Student: The target is a ferritin-like domain-containing protein from Rhodospirillales: MDEIQQLMIDQLKDAHSAEKQALRGMAKMLKNASSQALKDCIQTHIDQTQKQVERVEQALEMVGGKPGRKVCEAMRGLIEEAQGEMGEHDKGPMMDVLIIAAAQRIEHYEIAAYGTMVTLAKAAGENKLADLLAKTLAEEKDTDGKLTEVAEGEVNPAFISHARGEDEEEEEEPANENRRGGRRRSA

The starting minibinder is: QRRRRRRRFTPIEAEIVKRLIRQERRDNERYRDERGDGGTPEEVDREFLRFFRDDDDEEIREIIREV

Predicted structure:
């Protein structure tokens, strides 16, 4: 087995471990997320990542390898960090910010990993392998962009509003009220 | 005094965990020779119990049992 083949097999085994770890991490993130937009993004990407596990297995077969017992230590660290932060906070706006931060770190690790594999496959003349892995690379970049959109459009504003106490007014009961002559709020 | 916050799985969340367990069991069965002695269904179940250790053990065991 030459060095090119061995390196590609090792990278794909690492990615296989990373994808499966990411799936477990995202299941926890989904459970702890509050924003519906964030939940939808996570659910969609869980479905994508399950297919990406299969795609890595297909890629391994193409290069004469198989999944093994190798553990991606980088992803293990990212997932452990994410679990620690989720365990330290309640569900709510801050938790959603932390989930996006953890999820985007995961995505950027995968973008780097698949980017490396795609460019190596191309340099080796393995264009079918490169095209297969490029699909995953594109999906990870798209997910990262969507997480930024959710952060900017909903999650970060909700956290800032919550941290400044602005959300408390929305929790008042819609009382049918002549109770105390009501207060007028001048804005 | 510390309070444990054990959030229950919604039906959607539970179904996702079931899919992950099924996938891991399939991978272990499919790639048994490459994995050696590991990868029994019991080992998969233990890994999921460990990963979800901050959740209700009984609830996770129930999810596993339904797979």
């Amino acid at each position: 087995m030459d060095e090119i083949q061995q390196l590609m097999i090792d990278q794909l085994k690492d990615a296989h471990s990373a994808e499966k770890q990411a799936l477990r991490g995202m299941a926890k993130m989904l459970k702890n997320a509050s924003s519906q937009a964030l939940k939808d993004c996570i659910q969609t990407h869980i479905d994508q990542t399950q297919k990406q596990v299969e795609r890595v297995e297909q890629a391994l077969e193409m290069v004469g390898g198989k999944p093994g017992r190798k553990v991606c230590e980088a992803m293990r660290g990212l997932i452990e960090e994410a679990q620690g932060e989720m365990g330290e906070h309640d569900k709510g706006p801050m938790m959603d910010v932390l989930i996006i931060a953890a999820a985007q770190r995961i995505e950027h690790y995968e973008i780097a990993a698949y980017g490396t594999m795609v460019t190596l496959a191309k340099a080796a003349g393995e264009n079918k392998l490169a095209d297969l892995l490029a699909k995953t690379l594109a999906e990870e970049k798209d997910t990262d962009g969507k997480l930024t959109e959710v952060a900017e459009g909903e999650v970060n504003p909700a956290f800032i509003s919550h941290a400044r106490g602005e959300d408390e007014e929305e929790e008042e009961e819609p009382a049918n009220e002549n109770r105390r002559g009501g207060r007028r709020r001048s804005a | 005094q510390r309070r444990r916050r054990r959030r229950r799985f919604t039906p959607i969340e539970a179904e996702i965990v079931k899919r992950l367990i099924r996938q891991e069991r399939r991978d272990n069965e499919r790639y048994r020779d490459e994995r050696g002695d590991g990868g029994t269904p019991e080992e998969v179940d233990r890994e999921f119990l460990r990963f979800f250790r901050d959740d209700d053990d009984e609830e996770i065991r129930e999810i596993i049992r339904e797979v």

Tutor: All the structures and binding effects here are predictions, not measurements.

Student: The first variant has proline in place of binder Arg8, which grazes target Lys31, and tyrosine in place of Arg35, which sits near target Lys20 and makes a backbone hydrogen bond to target Arg69. True or false: affinity rises.

Tutor: False; predicted affinity falls, so the starting design remains the current lead. Tyr35 rests against target Lys66 and binder Asp54 pairs with target Lys28, but binder Glu47 loses its salt bridge to target Arg24, which may outweigh those gains.

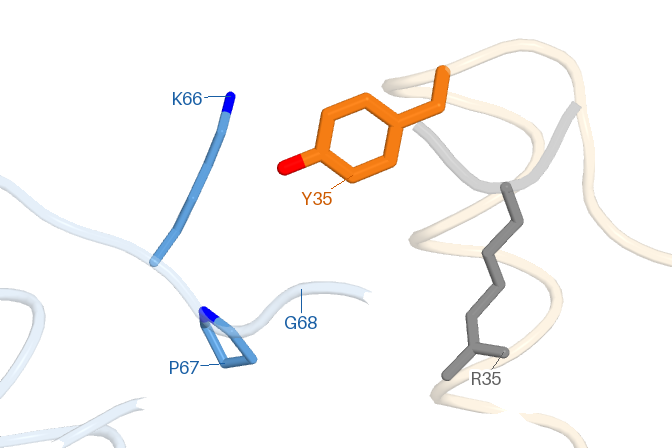
Tyrosine in place of binder Arg35 near target Lys66, Pro67 and Gly68, with the old side chain gray, the new orange and target residues blue. Throughout, dashed lines are the polar contacts of just the one model drawn; the text follows the consensus of the predictions, so the two can differ.

Student: Take asparagine in place of Glu13, tyrosine in place of both Arg30 and Phe48, and proline in place of Asp55. The originals contact target Leu30 and Lys31; Glu57; Arg24; and Lys28 and Lys31, respectively. Is this likely stickier?

Tutor: No, it is predicted to be far less sticky. No reliable pose emerges, so contacts cannot explain why.

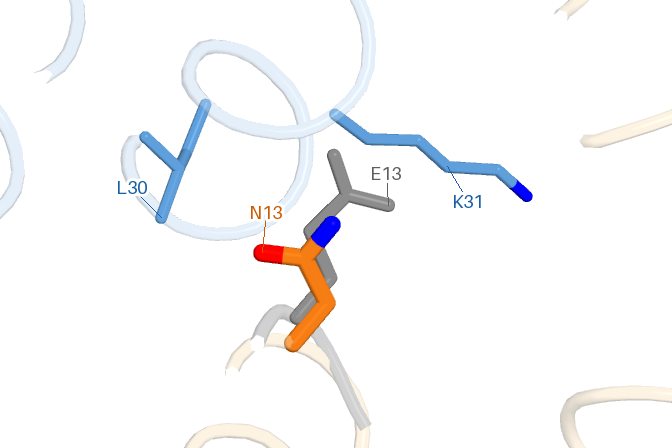
Asparagine in place of Glu13, near target Leu30 and Lys31.

Student: Binder Arg5 pairs with target Asp90, and binder Arg19 bonds to target Asp47 and Gln50. Is binding preserved, improved or reduced with leucine in place of Arg5 and lysine in place of Arg19?

Tutor: Greatly reduced in the prediction, with no dependable pose. Leucine cannot form a salt bridge, and lysine lacks arginine's forked tip; either could matter.

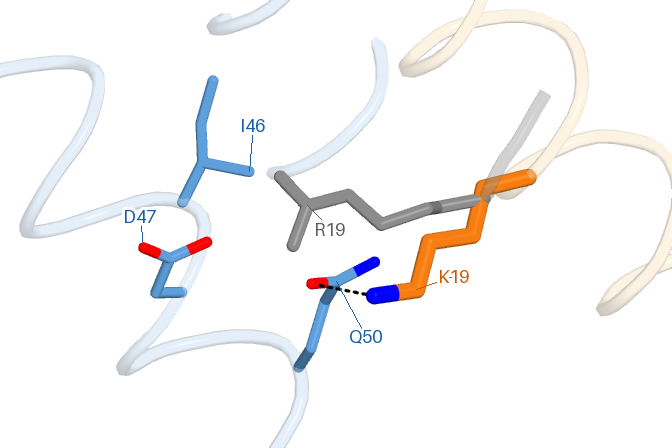
Lysine in place of Arg19, near target Asp47 and Gln50.

Student: Consider leucine in place of Arg5 again, with histidine, tyrosine and alanine in place of Phe9, Glu13 and Glu24. Phe9 and Glu13 touch target Lys31, while Glu24 pairs with target Lys20 and Arg24. Does the interaction weaken?

Tutor: Yes, the modelled interaction weakens sharply, leaving placement uncertain. Removing acids from beside basic target residues may contribute.

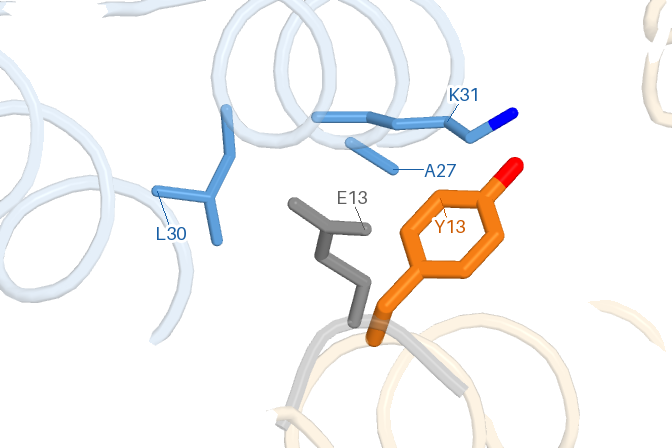
Tyrosine in place of Glu13, near target Ala27, Leu30 and Lys31.

Student: Does aspartate in place of Glu13, beside target Leu30, plus leucine in place of Arg19, target Asp47's partner, make a poorer binder?

Tutor: Yes, far poorer by prediction, with no trustworthy pose. Aspartate's shorter reach or leucine's lack of charge could be responsible.

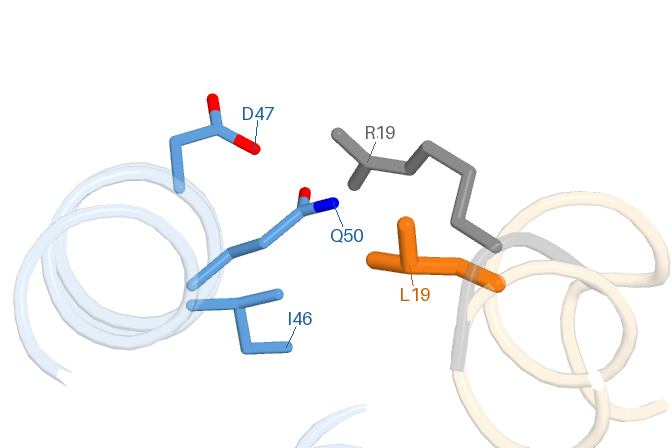
Leucine in place of Arg19, near target Asp47 and Gln50.

Student: Binder Arg7 hydrogen-bonds to target Lys31 and Asn32, and binder Tyr31 lies against target Pro67. Would lysine in place of Arg7 and arginine in place of Tyr31 disrupt binding?

Tutor: Yes, predicted binding is badly disrupted, and the binder shifts. Lys7 keeps the backbone bond but sits near positive target Lys91, while Arg31 finds no steady partner. Repulsion and lost ring packing are plausible causes.

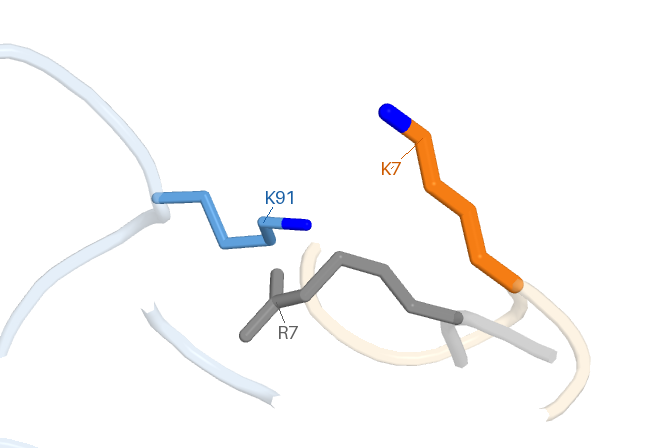
Lysine in place of Arg7, near target Lys91.

Student: True or false: affinity rises with valine in place of Ile12, which brushes target Gln43, and serine in place of Glu13, which meets target Leu30 and Lys31.

Tutor: False; computed affinity drops steeply, and no pose is convincing. Since Ile12 makes so little contact, I suspect the loss of glutamate's length and charge.

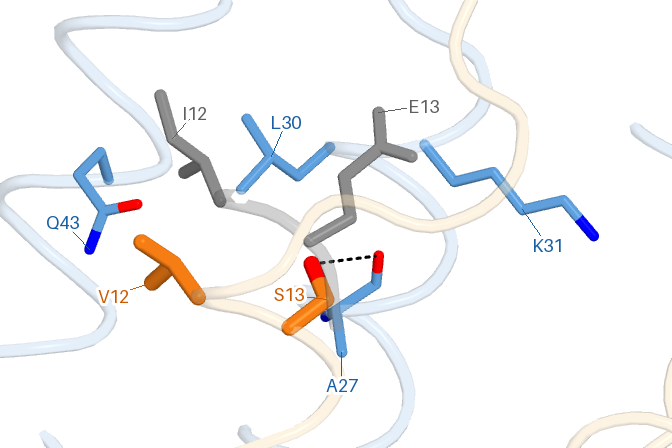
Serine and valine in place of Glu13 and Ile12, near target Leu30, Lys31 and Gln43.

Student: Is the binder likely stickier with serine in place of Gln1, which has no lasting contact, and isoleucine in place of Leu20, which touches target Leu23?

Tutor: Yes, it is predicted to be stickier and becomes the current lead. Ile20 still touches Leu23. Binder Arg19 and Gln23 gain hydrogen bonds to target Gln50, although binder Glu24 loses target Lys20. Isoleucine's different branching may seat the helix better.

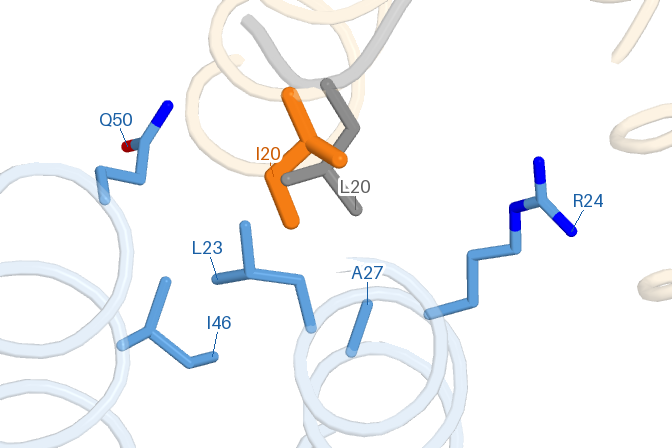
Isoleucine in place of Leu20, near target Leu23, Arg24 and Gln50.

Student: Binder Asp27 lies near negative target Glu57, and binder Glu47 pairs with target Arg24. Is binding preserved, improved or reduced with isoleucine in place of Asp27 and serine in place of Glu47?

Tutor: Improved in the prediction, so both carry forward. Ile27 nestles against target His16 and Glu57, plausibly trading repulsion for packing, while Ser47 holds Arg24 through hydrogen bonds.

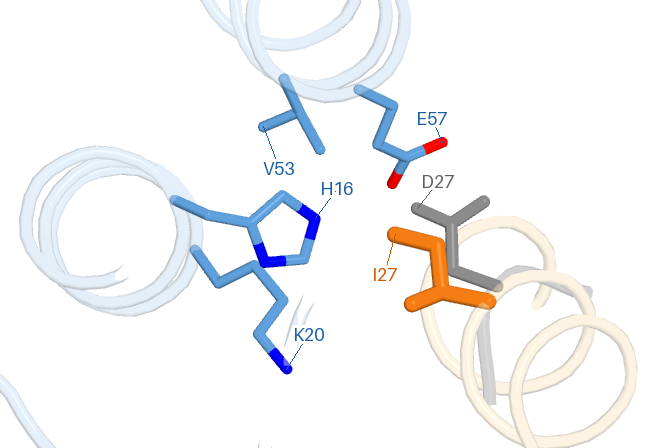
Isoleucine in place of Asp27, near target His16 and Glu57.

Student: Now take glutamine, glutamate, tyrosine and asparagine in place of Arg8, Tyr31, Phe51 and Asp55. Arg8 grazes target Lys31, Tyr31 covers target Glu57, Lys66 and Pro67, Phe51 fits among target Arg24, Gly25, Lys28, Ile79 and Gln83, and Asp55 pairs with Lys31. Does the interaction weaken?

Tutor: Yes, the computed interaction weakens greatly, and the pose moves. Gln8 and Glu31 scarcely make contact, Asn55 disengages, and Tyr51 reaches target Gln21 but leaves Gly25 and Lys28. Lost packing and the missing salt bridge probably both hurt.

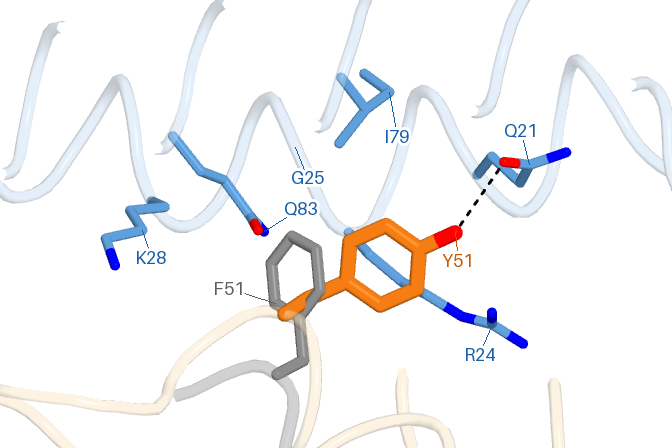
Tyrosine in place of Phe51, near target Gln21, Arg24 and Ile79.

Student: With lysine in place of Glu13, beside target Lys31, and isoleucine in place of Phe48, against target Arg24, is the variant poorer than the current lead?

Tutor: Yes, it is predicted to bind far more poorly, with no settled pose. A positive charge beside Lys31 may be repelled.

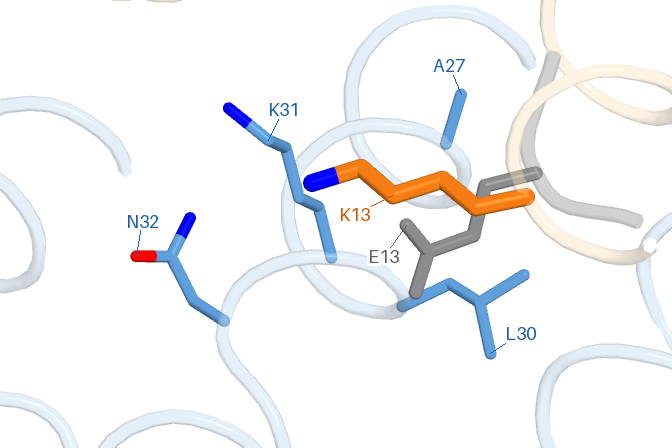
Lysine in place of Glu13, near target Leu30 and Lys31.

Student: Would alanine in place of both Gly39 and Glu42, neither in steady contact with the target, disrupt binding?

Tutor: No, modelled binding looks undisturbed, probably because neither alanine engages the target either. The current lead stays.

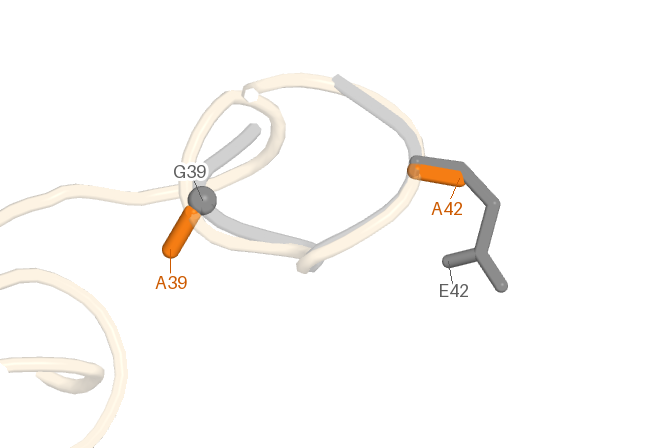
Alanine in place of both Gly39 and Glu42, with no target residue close enough to draw.

Student: Consider tyrosine in place of both Phe9 and Asp55, arginine in place of Glu13, and leucine in place of Gln23. Gln23 hydrogen-bonds to target Gln50; the others contact target Lys31. True or false: affinity rises.

Tutor: False; predicted affinity plunges, without a credible pose. Stripping acids from around Lys31 could contribute, as could losing glutamine's amide.

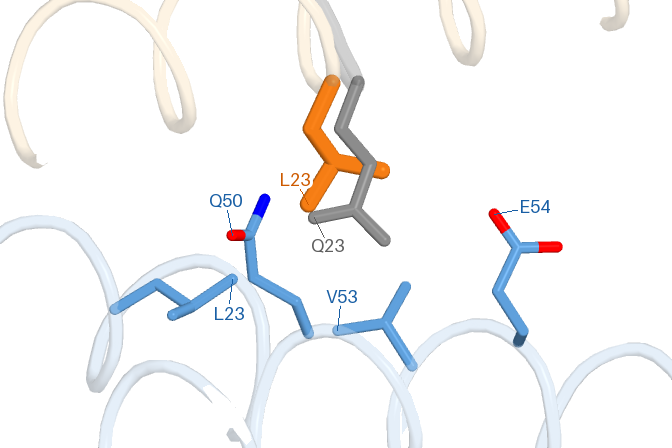
Leucine in place of Gln23, near target Gln50 and Val53.

Student: Is the binder likely stickier with tyrosine in place of Ile16, which touches target Gln43 and Ile46, and aspartate in place of Phe48, which touches target Arg24?

Tutor: No, it is expected to be less sticky. Tyr16 adds target Leu30, but Asp48 makes little contact, binder Ser47 loses a bond to Arg24, and binder Phe51 leaves target Gly25 and Ile79. The second helix may sit less snugly.

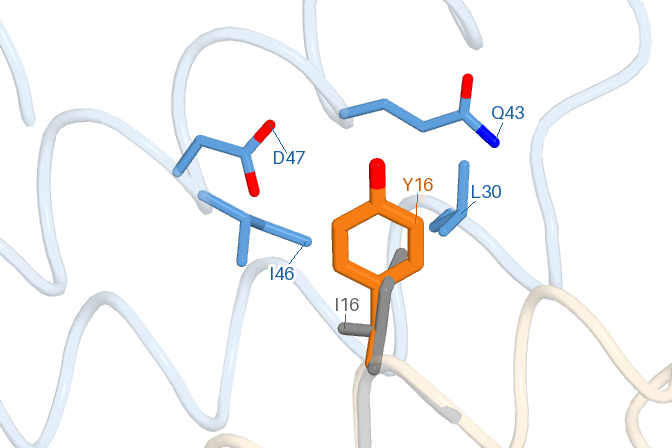
Tyrosine in place of Ile16, near target Leu30, Gln43 and Ile46.

Student: Take glycine, glutamate, alanine and serine in place of Glu34, Arg35, Phe51 and Asp54. These respectively touch the target at Lys66, Arg69, the Ile79 patch and, lightly, Lys28. Is binding preserved, improved or reduced?

Tutor: Reduced, by prediction. Gly34 and Glu35 only skim the target, and Ser54 disengages. Ala51 retains target Arg24 and a backbone bond to target Gln83, but loses most of the ring's packing. New salt bridges from binder Asp56 to target Lys28 and Lys31 may soften the loss.

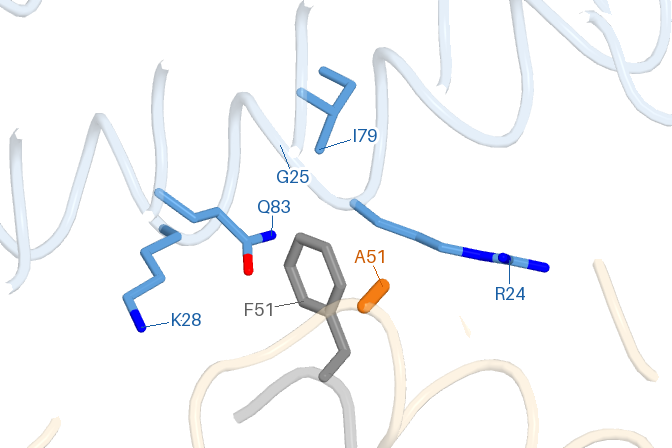
Alanine in place of Phe51, near target Arg24, Ile79 and Gln83.

Student: Consider glutamate in place of both Arg7 and Arg50, proline in place of Arg8, and valine in place of Phe48. Arg7 bonds to target Lys31 near target Lys91, Arg8 grazes Lys31, Phe48 meets target Arg24, and Arg50 has no steady partner. Would this disrupt binding?

Tutor: No, predicted binding is enhanced, making this the current lead. Glu7 keeps a backbone bond to Lys31 and forms a salt bridge with Lys91. Pro8 and Val48 make only glancing contact, and Glu50 none that lasts. Turning repulsion into attraction likely helps, though no substitution is isolated.

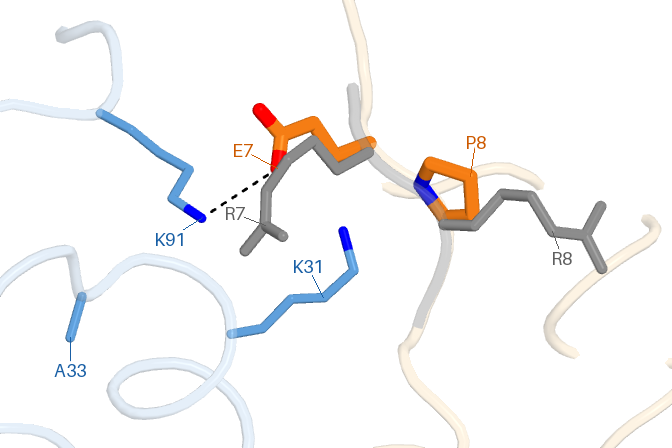
Glutamate and proline in place of Arg7 and Arg8, near target Lys31 and Lys91.

Student: Does the interaction weaken with leucine in place of Val17, which brushes target Ala27, and asparagine in place of Asp56, which has no stable contact?

Tutor: No, the modelled interaction is essentially unaffected, probably because neither new residue holds the target. The current lead stays.

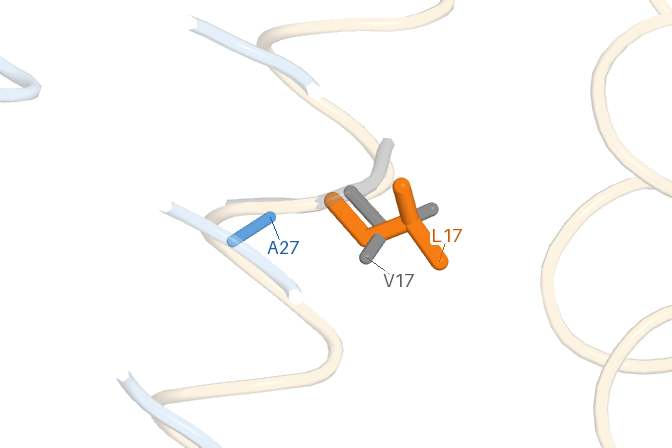
Leucine in place of Val17, near target Ala27.

Student: Is the binder poorer with glutamine in place of Arg19, which grips target Asp47 and Gln50, and glutamate in place of Val48, which skims target Arg24?

Tutor: Yes, far poorer by prediction. Gln19 only brushes Gln50, Glu48 finds no steady partner, and binder Arg35 loses its bonds to target Gly68 and Arg69. Losing Arg19's salt bridge and hydrogen bonds seems the likeliest cause.

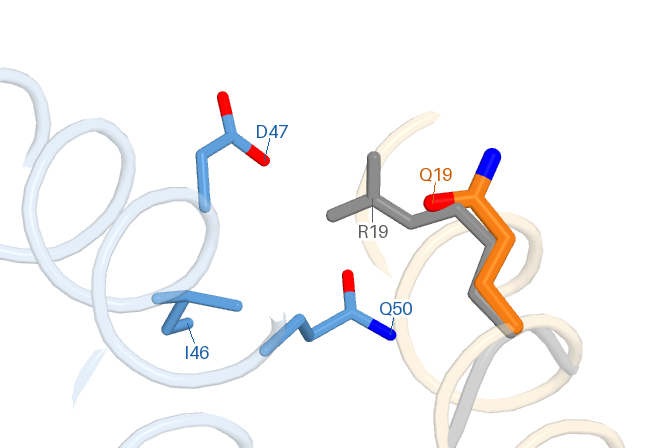
Glutamine in place of Arg19, near target Asp47 and Gln50.

Student: Which design is best overall?

Tutor: The current lead, carrying Ser1, Glu7, Pro8, Ile20, Ile27, Ser47, Val48 and Glu50, is predicted to bind far better than the start: SRRRRREPFTPIEAEIVKRIIRQERRINERYRDERGDGGTPEEVDRSVLEFFRDDDDEEIREIIREV

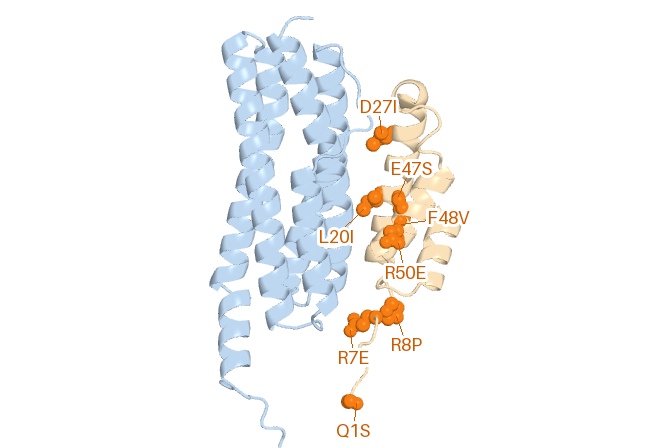
The final complex, with the target pale blue, the binder pale orange and side chains that differ from the start as orange spheres.

Student: What does this target want from a binder?

Tutor: On the binder's first helix, the predictions favor glutamate at 13 beside target Lys31, arginine at 19 and glutamine at 23 around target Asp47 and Gln50, and an acid at 24 facing target Arg24. They favor branched hydrophobic residues at 16, 20 and 27, and tyrosine at 31 against target Pro67. On the second helix, they favor phenylalanine at 51 for broad packing and a hydrogen-bonding partner for Arg24 at 47, while 48 need not be aromatic. In the loops, they favor acids at 7, 54 and 55 facing target lysines.

They argue against pairing like charges, giving up the rings at 31 and 51, and especially replacing Glu13 or Arg19, since every variant that does so fares far worse. Because the substitutions always come in groups, each preference remains an inference.